# Nanobody mutations against a flagellar protein from Effusibacillus

The target is a flagellar protein from Effusibacillus.

Target sequence: MALTNCKQCGRLFNRTMKDICPECVKQDDEDFMKVGQYLRANRGASPQEVHEETEVALEKIFRFIREGRLIAEKYPAMTFPCERCGLPIQSGRFCRSCSDELKQQFDRVMHQDSEQSGSASSRSREEFYLKKRFERK

Starting nanobody, numbered sequentially along the chain: QVQLVETGGGLVQPGGSLKLSCAASGSTFSIYYAGWYRQAPGKQRELVATMFFGESRNSEDSVKGRFTISRDNAKNTVYLQMNSLKPEDTAVYYCNARLWSNPGEPYWGQGTQVTVSS

Backbone model:
């Protein structure tokens, strides 16, 4: 039997396949149901409105979007921040300006080795570059 | 309506460390984004590091592995830990924040000077 600390609440629990304890999983599921119920009844709600009306933390609402549980594009005012500059967006990871700039920065790295980097795997290298740069805390 | 004040700048030797602070006051509720920028003499202001509260952080390639952004959740204060400082890190450092109350408008501090010289 192995004990570990829940990454969400810090309590010791018996290790499962998840890194958060069963109580935090249950709370997340309850919070997600509240958010979903509110949005179905109030399709024009912003994240701030959902937070205020459901008492679910904004950080948790954005985590639901990031995890793919909540599809922001379904709701006209459901925006979340660009991962680099914080500008509100509804899809993807970055606003247009940051996406273009990050591509230029990545392409500059590839330009240093451009003749050796003509492979079909250049999208995989871009994904790895971005993963290392925007590590989750 | 939101005021940002940077502190912690100064003169330091190459290889040294500094920790910058950005304290937010006024109508600060719902700050969700913080960034550190710098501007060296004769250069454009450039992004250094960013943080989304409760989510993720980023350090730009120019400072990768040397600078770390962090925050104190209770104090509306954001930090930039700068290690292994080099003369090319000499610049005015600016704190930037965004709020859910006005997400399209960034707020800026007045800046703090960091000078790396032997």
């Amino acid at each position: 039997m192995a004990l570990t600390n829940c990454k969400q609440c810090g309590r010791l629990f018996n290790r499962t396949m998840k890194d958060i304890c069963p109580e935090c999983v249950k709370q997340d599921d309850e919070d997600f149901m509240k958010v979903g119920q509110y949005l179905r009844a109030n399709r024009g709600a912003s994240p701030q409105e959902v937070h205020e009306e459901t008492e679910v933390a904004l950080e948790k609402i954005f985590r639901f979007i990031r995890e793919g549980r909540l599809i922001a594009e379904k709701y006209p005012a459901m925006t979340f921040p660009c991962e680099r500059c914080g500008l509100p967006i509804q899809s993807g990871r970055f606003c247009r300006s940051c996406s273009d700039e990050l591509k230029q920065q990545f392409d500059r790295v590839m330009h240093q080795d451009s003749e050796q980097s003509g492979s079909a795997s250049s999208r995989s290298r871009e994904e790895f570059y971005l993963k290392k740069r925007f590590e989750r805390k | 309506q939101v005021q940002l004040v940077e502190t912690g700048g100064g003169l330091v030797q190459p290889g040294g460390s500094l920790k910058l602070s950005c304290a937010a006051s006024g109508s600060t509720f719902s700050i969700y984004y913080a960034g550190w920028y710098r501007q060296a003499p004769g250069k454009q202001r450039e992004l250094v590091a960013t943080m989304f509260f409760g989510e993720s952080r980023n350090s730009e390639d120019s400072v990768k592995g040397r600078f770390t952004i962090s925050r104190d959740n209770a104090k509306n204060t954001v930090y930039l830990q700068m290690n292994s400082l080099k003369p090319e890190d000499t610049a005015v450092y600016y704190c930037n924040a965004r709020l859910w109350s006005n997400p399209g408008e960034p707020y800026w501090g007045q800046g703090t000077q960091v000078t790396v010289s032997s």

All structures and binding outcomes here are computed predictions, and none comes from an experiment.

## S56G+N58T

I need a binder at least as good as the starting sequence. Does S56G+N58T clear that bar?

No, it is predicted to fall far short. Binder N58, in CDR2, hydrogen-bonds to target R133 and rests against F134, while binder S56 only grazes target F134, E135 and R136. The variant cannot be placed reliably on the target. Threonine lacks asparagine's amide and glycine loosens the backbone, so either mutation could be responsible.

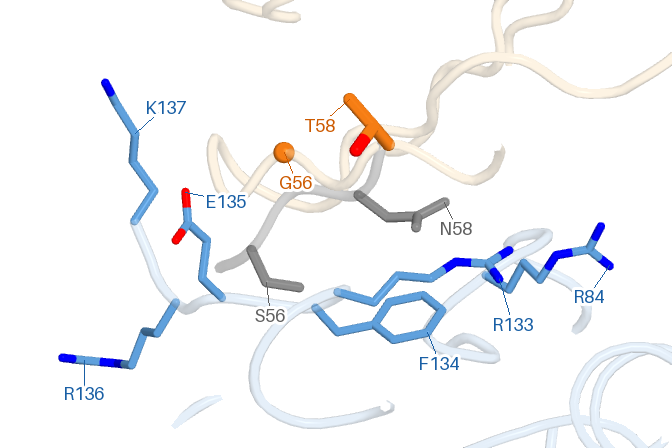
S56G+N58T laid onto the parent's pose, with old side chains in gray, new ones in orange, and target R84, R133, F134, E135, R136 and K137 in blue. These views use one predicted model apiece and draw its polar contacts as dashes; the description keeps to bonds found in a majority of the models.

## S59D

Is the S59D variant a stronger binder than the parent sequence, meaning the best design so far?

No, it is predicted to be weaker. Binder S59, in CDR2, has only a glancing contact with target R133, and with aspartate there no dependable pose emerges. An acid near an arginine might look attractive, and this faint contact does not explain the loss.

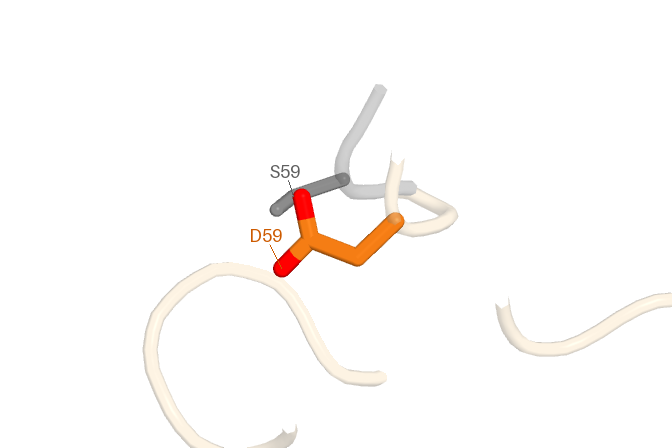
S59D, with no target residue near enough to be drawn.

## A34V

Is it true that A34V would impair recognition of the target?

No, recognition is predicted to improve. Neither alanine nor valine at this CDR1 position keeps a steady contact with the target. Elsewhere, binder R57 stops resting against target K137, and binder N58 loses its hydrogen bond to target R133, so the contacts do not explain the gain. The larger valine may support the loop from within the nanobody. This variant becomes the parent sequence.

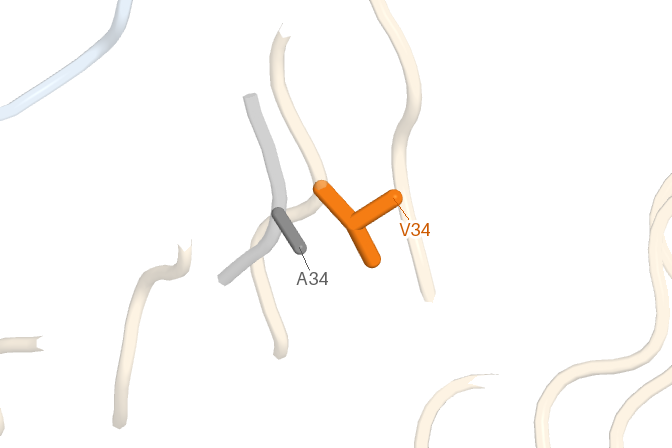
A34V, with no target residue near enough to be drawn.

## Y33I+P103F

Does Y33I+P103F leave binding increased, decreased or unchanged?

Predicted binding is greatly decreased. In the parent sequence, Y33 of CDR1 lies against target C85 and G86, and P103 of CDR3 meets target P88. The variant has no trustworthy pose. Branched isoleucine may cover the backbone around G86 less well than a flat ring, but replacing proline also changes CDR3, and the two effects cannot be separated.

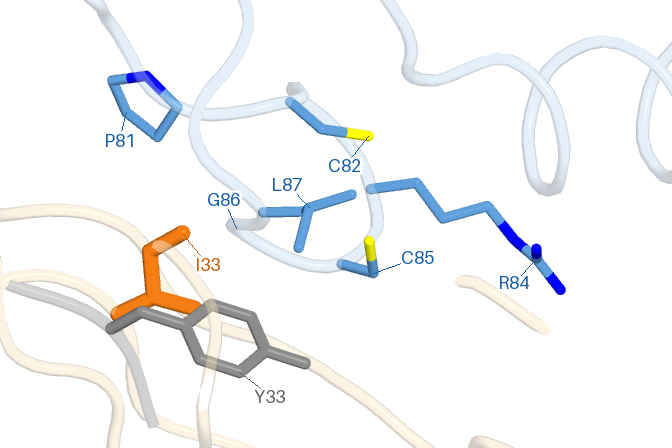
Y33I laid onto the parent's pose, near target P81, C82, R84, C85, G86 and L87.

## F53H+S101G

Can you tell me whether binding gets worse or better with F53H+S101G?

Much worse, according to the prediction. Binder F53, in CDR2, brushes target E59, and the backbone of binder S101, in CDR3, hydrogen-bonds to target Q48. No convincing pose is found for the variant. Glycine could still make a backbone bond, so any harm from it may come through added flexibility, though the more polar histidine could equally be the cause.

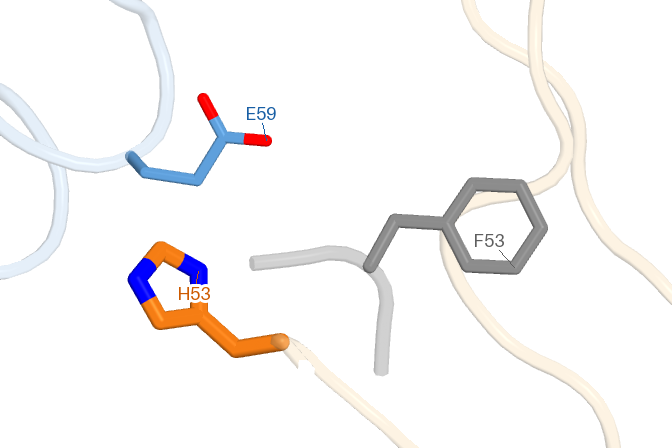
F53H laid onto the parent's pose, beside target E59.

## Y33I+E55T

Which label fits Y33I+E55T: beneficial, detrimental or neutral?

Detrimental to predicted binding. Binder Y33 covers target C85 and G86 in the parent sequence, while E55 of CDR2 forms a salt bridge with target R66. The variant docks differently: its I33 meets target E59, and its T55 hydrogen-bonds to target Q48 and leans on H51. These new contacts apparently do not make up for the original arrangement.

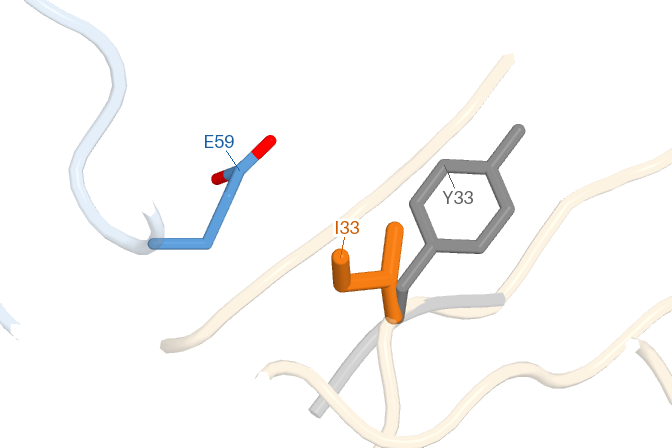
Y33I beside target E59, with the old binder laid onto the new pose.

## Y33H+E55R

I need to at least equal the parent sequence. Does Y33H+E55R manage that?

Yes, it is predicted to roughly match it. Binder H33 keeps tyrosine's contacts with target C85 and G86 and adds hydrogen bonds to the backbone of R84 and C85. Binder T50 also gains a bond to the backbone of target R84. Reversing the charge at binder position 55, however, removes the salt bridge to target R66 and leaves no steady contact. Gains and losses may cancel, and the parent sequence stays.

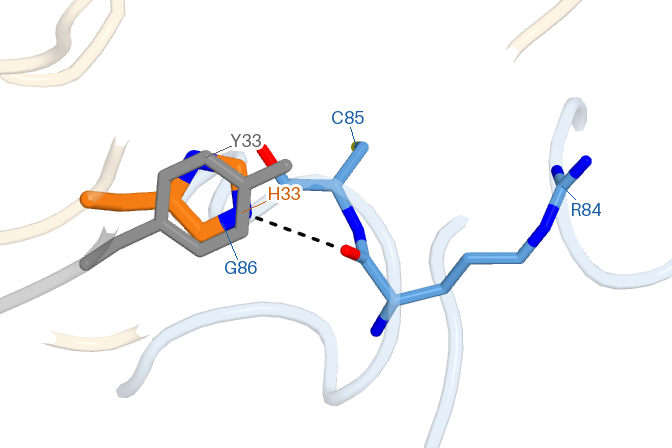
Y33H with target R84, C85 and G86.

## Y33I+T50I

Does Y33I+T50I bind more strongly than the parent sequence?

No, it is computed to be far weaker. Binder Y33 lies over target C85 and G86, and T50 of CDR2 just reaches target R84. With isoleucine at both positions, the nanobody finds no reliable placement. Every variant with I33 has lost ground, which suggests that the ring matters, although each carries a second mutation.

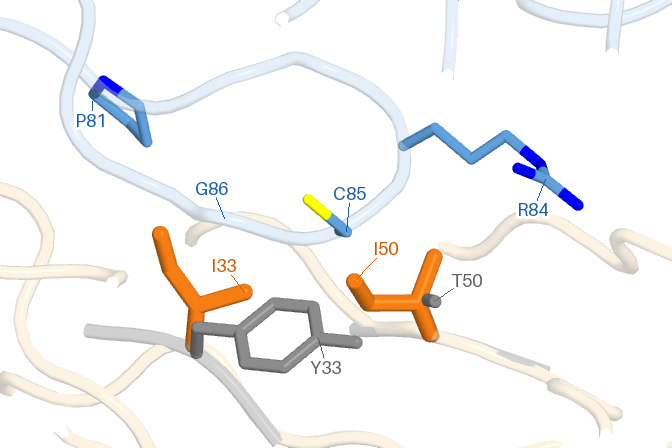
Y33I+T50I laid onto the parent's pose, near target P81, R84, C85 and G86.

## Y33R+T50E

Would it be true to say that Y33R+T50E impairs recognition?

Yes, predicted recognition is severely impaired. Binder T50 lightly touches target R84, so a glutamate there might seem able to form a salt bridge, but no credible pose supports that idea. Meanwhile, a flexible arginine replaces the binder ring that covers target C85 and G86. Two new charges may be hard to accommodate in this part of the interface.

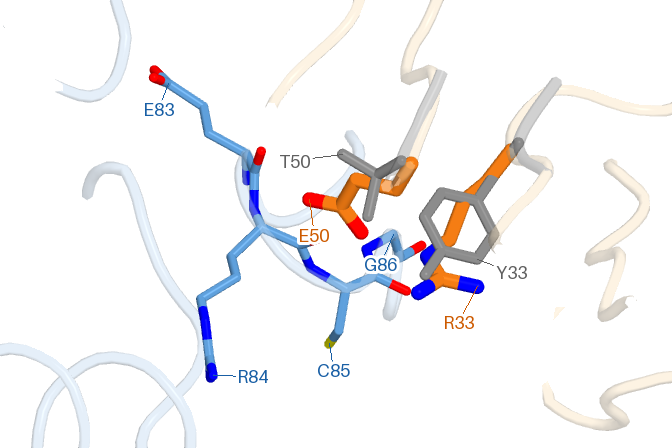
Y33R+T50E laid onto the parent's pose, near target E83, R84, C85 and G86.

## F53R

Is binding increased, decreased or unchanged by F53R?

It is predicted to decrease sharply. Binder F53 only skims target E59, and although arginine offers the opposite charge to that glutamate, the variant cannot be docked with confidence. So light a contact does not account for so large a loss. The position may need a hydrophobic side chain, which would also fit the result of F53H+S101G.

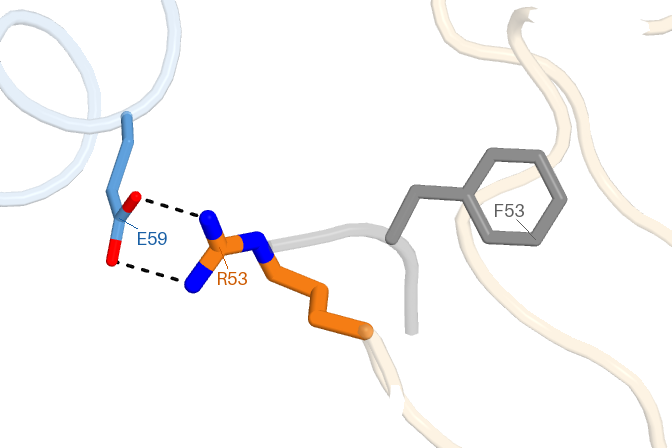
F53R beside target E59.

## F52V

Could you tell me whether F52V makes binding worse or better?

Most likely neither, as predicted binding is about the same. Binder F52, in CDR2, sits against target P81, E83 and G86, and the smaller valine keeps P81 and E83. Binder T50 now rests on target R84 and hydrogen-bonds to its backbone, while binder R57 gains a backbone-to-backbone bond with target E135. These additions may offset the missing ring. The mutation is not carried forward.

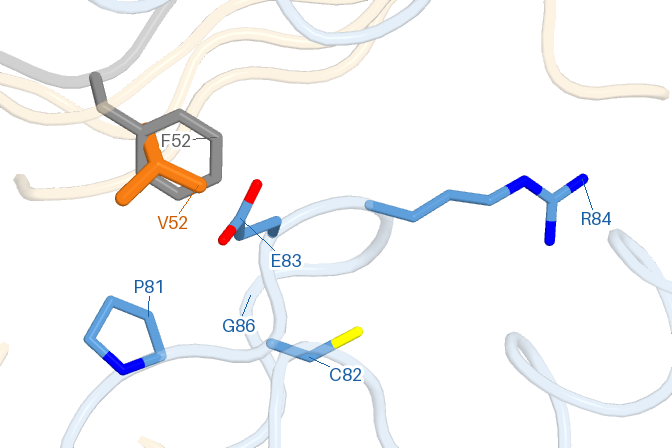
F52V with target P81, C82, E83, R84 and G86.

## F52Y+R98T

Is F52Y+R98T best called beneficial, detrimental or neutral?

Strongly detrimental, by prediction. Binder R98, in CDR3, hydrogen-bonds to the backbone of target C85 and lies along G86 and L87, and threonine is probably too short to do the same. Tyrosine adds a hydroxyl to the binder ring that meets target P81, E83 and G86. The variant has no dependable pose, and neither mutation can be blamed alone.

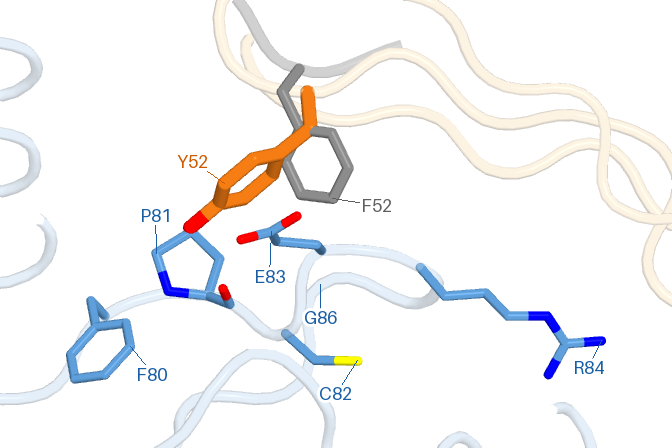
F52Y laid onto the parent's pose, near target F80, P81, C82, E83, R84 and G86.

## F52L

I want nothing weaker than the parent sequence. Does F52L meet that standard?

No, its predicted binding falls far below it. Leucine replaces the binder ring that touches target P81, E83 and G86, and the complex can no longer be modelled reliably. Because the still smaller valine is tolerated, lost bulk is not a sufficient reason. Side-chain shape may matter, but the contacts leave the difference unexplained.

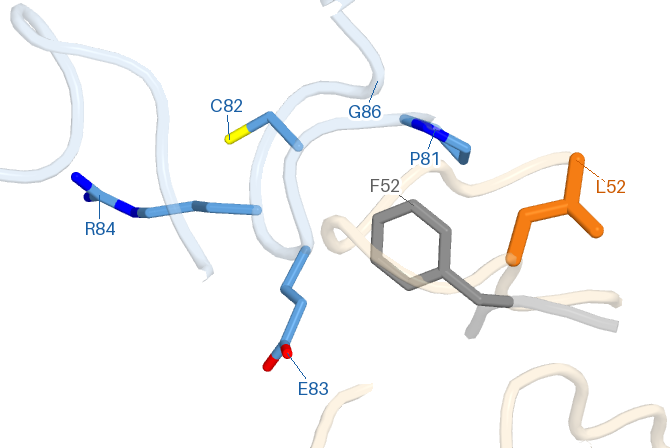
F52L with target P81, C82, E83, R84 and G86.

## Y33F+P103M

Is Y33F+P103M a stronger binder than the parent sequence?

Yes, it is predicted to be stronger. Binder F33 covers target C85 and G86 as tyrosine does, so that contact needs no hydroxyl. Binder M103 only brushes target P88, where proline sits more closely. The gain might come from a less polar ring or a less constrained CDR3, and the contacts do not settle which. Both mutations join A34V in the parent sequence.

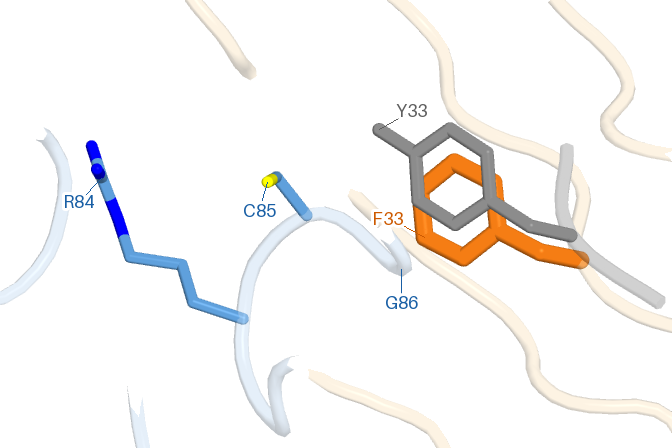
Y33F with target R84, C85 and G86.

## F52K+W100N

F52K+W100N would impair recognition of the target: true or not?

True, and the predicted loss is large. Binder W100, in CDR3, nestles against a hydrophobic patch of target L58, F62, F80 and P88, which a small polar asparagine is unlikely to cover. Lysine replaces the binder ring against target P81, E83 and G86. Despite the nearby acid, no reliable pose results, plausibly because too much nonpolar contact is lost.

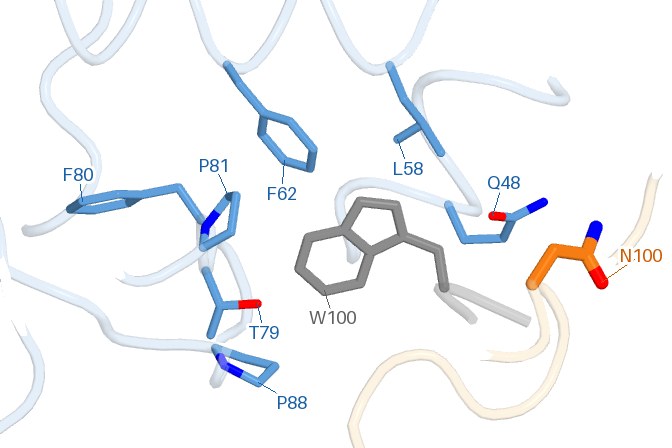
W100N laid onto the parent's pose, near target Q48, L58, F62, T79, F80, P81 and P88.

## F33Y+F52L

How would you classify binding after F33Y+F52L: increased, decreased or unchanged?

Greatly decreased, in the prediction. The pose shifts, and binder Y33 merely grazes target R84, whereas F33 covers C85 and G86. Binder L52 has no steady contact in place of those that F52 makes with target P81, E83 and G86. This echoes the single F52L variant, which also pairs L52 with Y33.

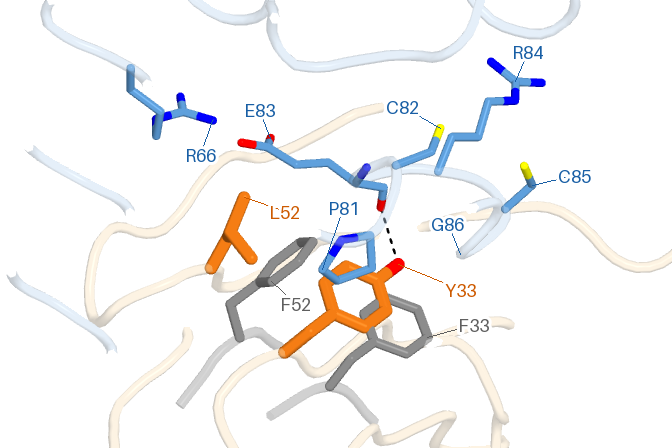
F33Y+F52L with target R66, P81, C82, E83, R84, C85 and G86.

## F52L+F53L

Can you say whether binding gets worse or better with F52L+F53L?

Better, most likely, going by the prediction. Binder L52 keeps target P81 and E83 while giving up G86, and binder L53 settles against target F62, where phenylalanine only skims E59. Binder R57 gains a salt bridge with target E83, and binder N58 recovers its hydrogen bond to target R133. Binder W100 trades target L58 for P47.

Both mutations are kept. The poorly performing L52 variants carry Y33 and F53, whereas this one has F33 and L53, so the effect of L52 appears to depend on its neighbours.

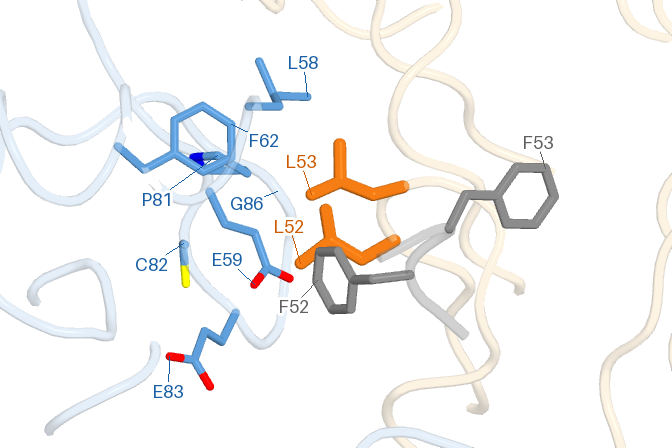
F52L+F53L with target L58, E59, F62, P81, C82, E83 and G86.

## Y33F+A34V+F52L+F53L+P103M

Which design comes out best overall?

The one carrying these five mutations is predicted to bind far better than the starting nanobody, with moderate confidence in its modelled interface.

Final sequence: QVQLVETGGGLVQPGGSLKLSCAASGSTFSIYFVGWYRQAPGKQRELVATMLLGESRNSEDSVKGRFTISRDNAKNTVYLQMNSLKPEDTAVYYCNARLWSNMGEPYWGQGTQVTVSS

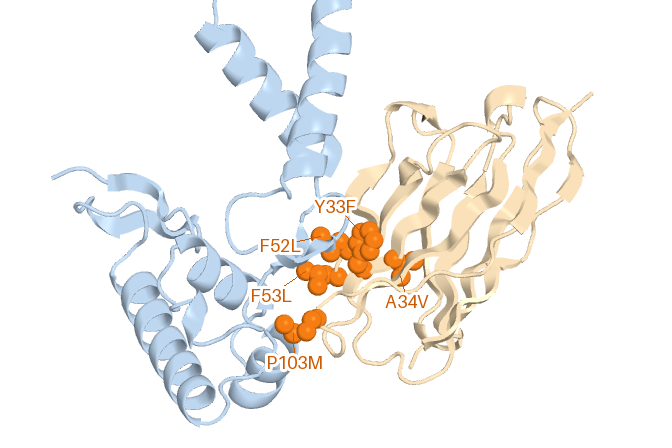
The whole final complex, with the target in pale blue, the binder in pale orange and the side chains that differ from the start as orange spheres.

What does this target want from a binder?

The predictions favor close cover of the target stretch from P81 to L87. Binder Y32 and R98 lie against it and hydrogen-bond to its backbone, while binder position 33 appears to suit a flat ring over target C85 and G86. Binder position 52 meets target P81 and E83 with a hydrophobic side chain: phenylalanine or valine serves, and leucine does so only alongside F33 and L53 among the variants tried.

They also favor nonpolar contact with target F62, supplied by binder L53 and W100, and valine over alanine at binder position 34, despite its lack of steady target contact. Polar residues complete the interface. Binder R57 pairs with target E83, binder N58 bonds to target R133, and the framework acids E60 and D61 engage R133 too, with E60 also pairing with target R84.

The predictions disfavor arginine at binder position 53 and aspartate at 59, even though an opposite charge lies nearby on the target. Less conclusively, since these mutations come in pairs, they disfavor removing the ring at 33, shortening R98 or W100, and putting glycine at 56 or 101.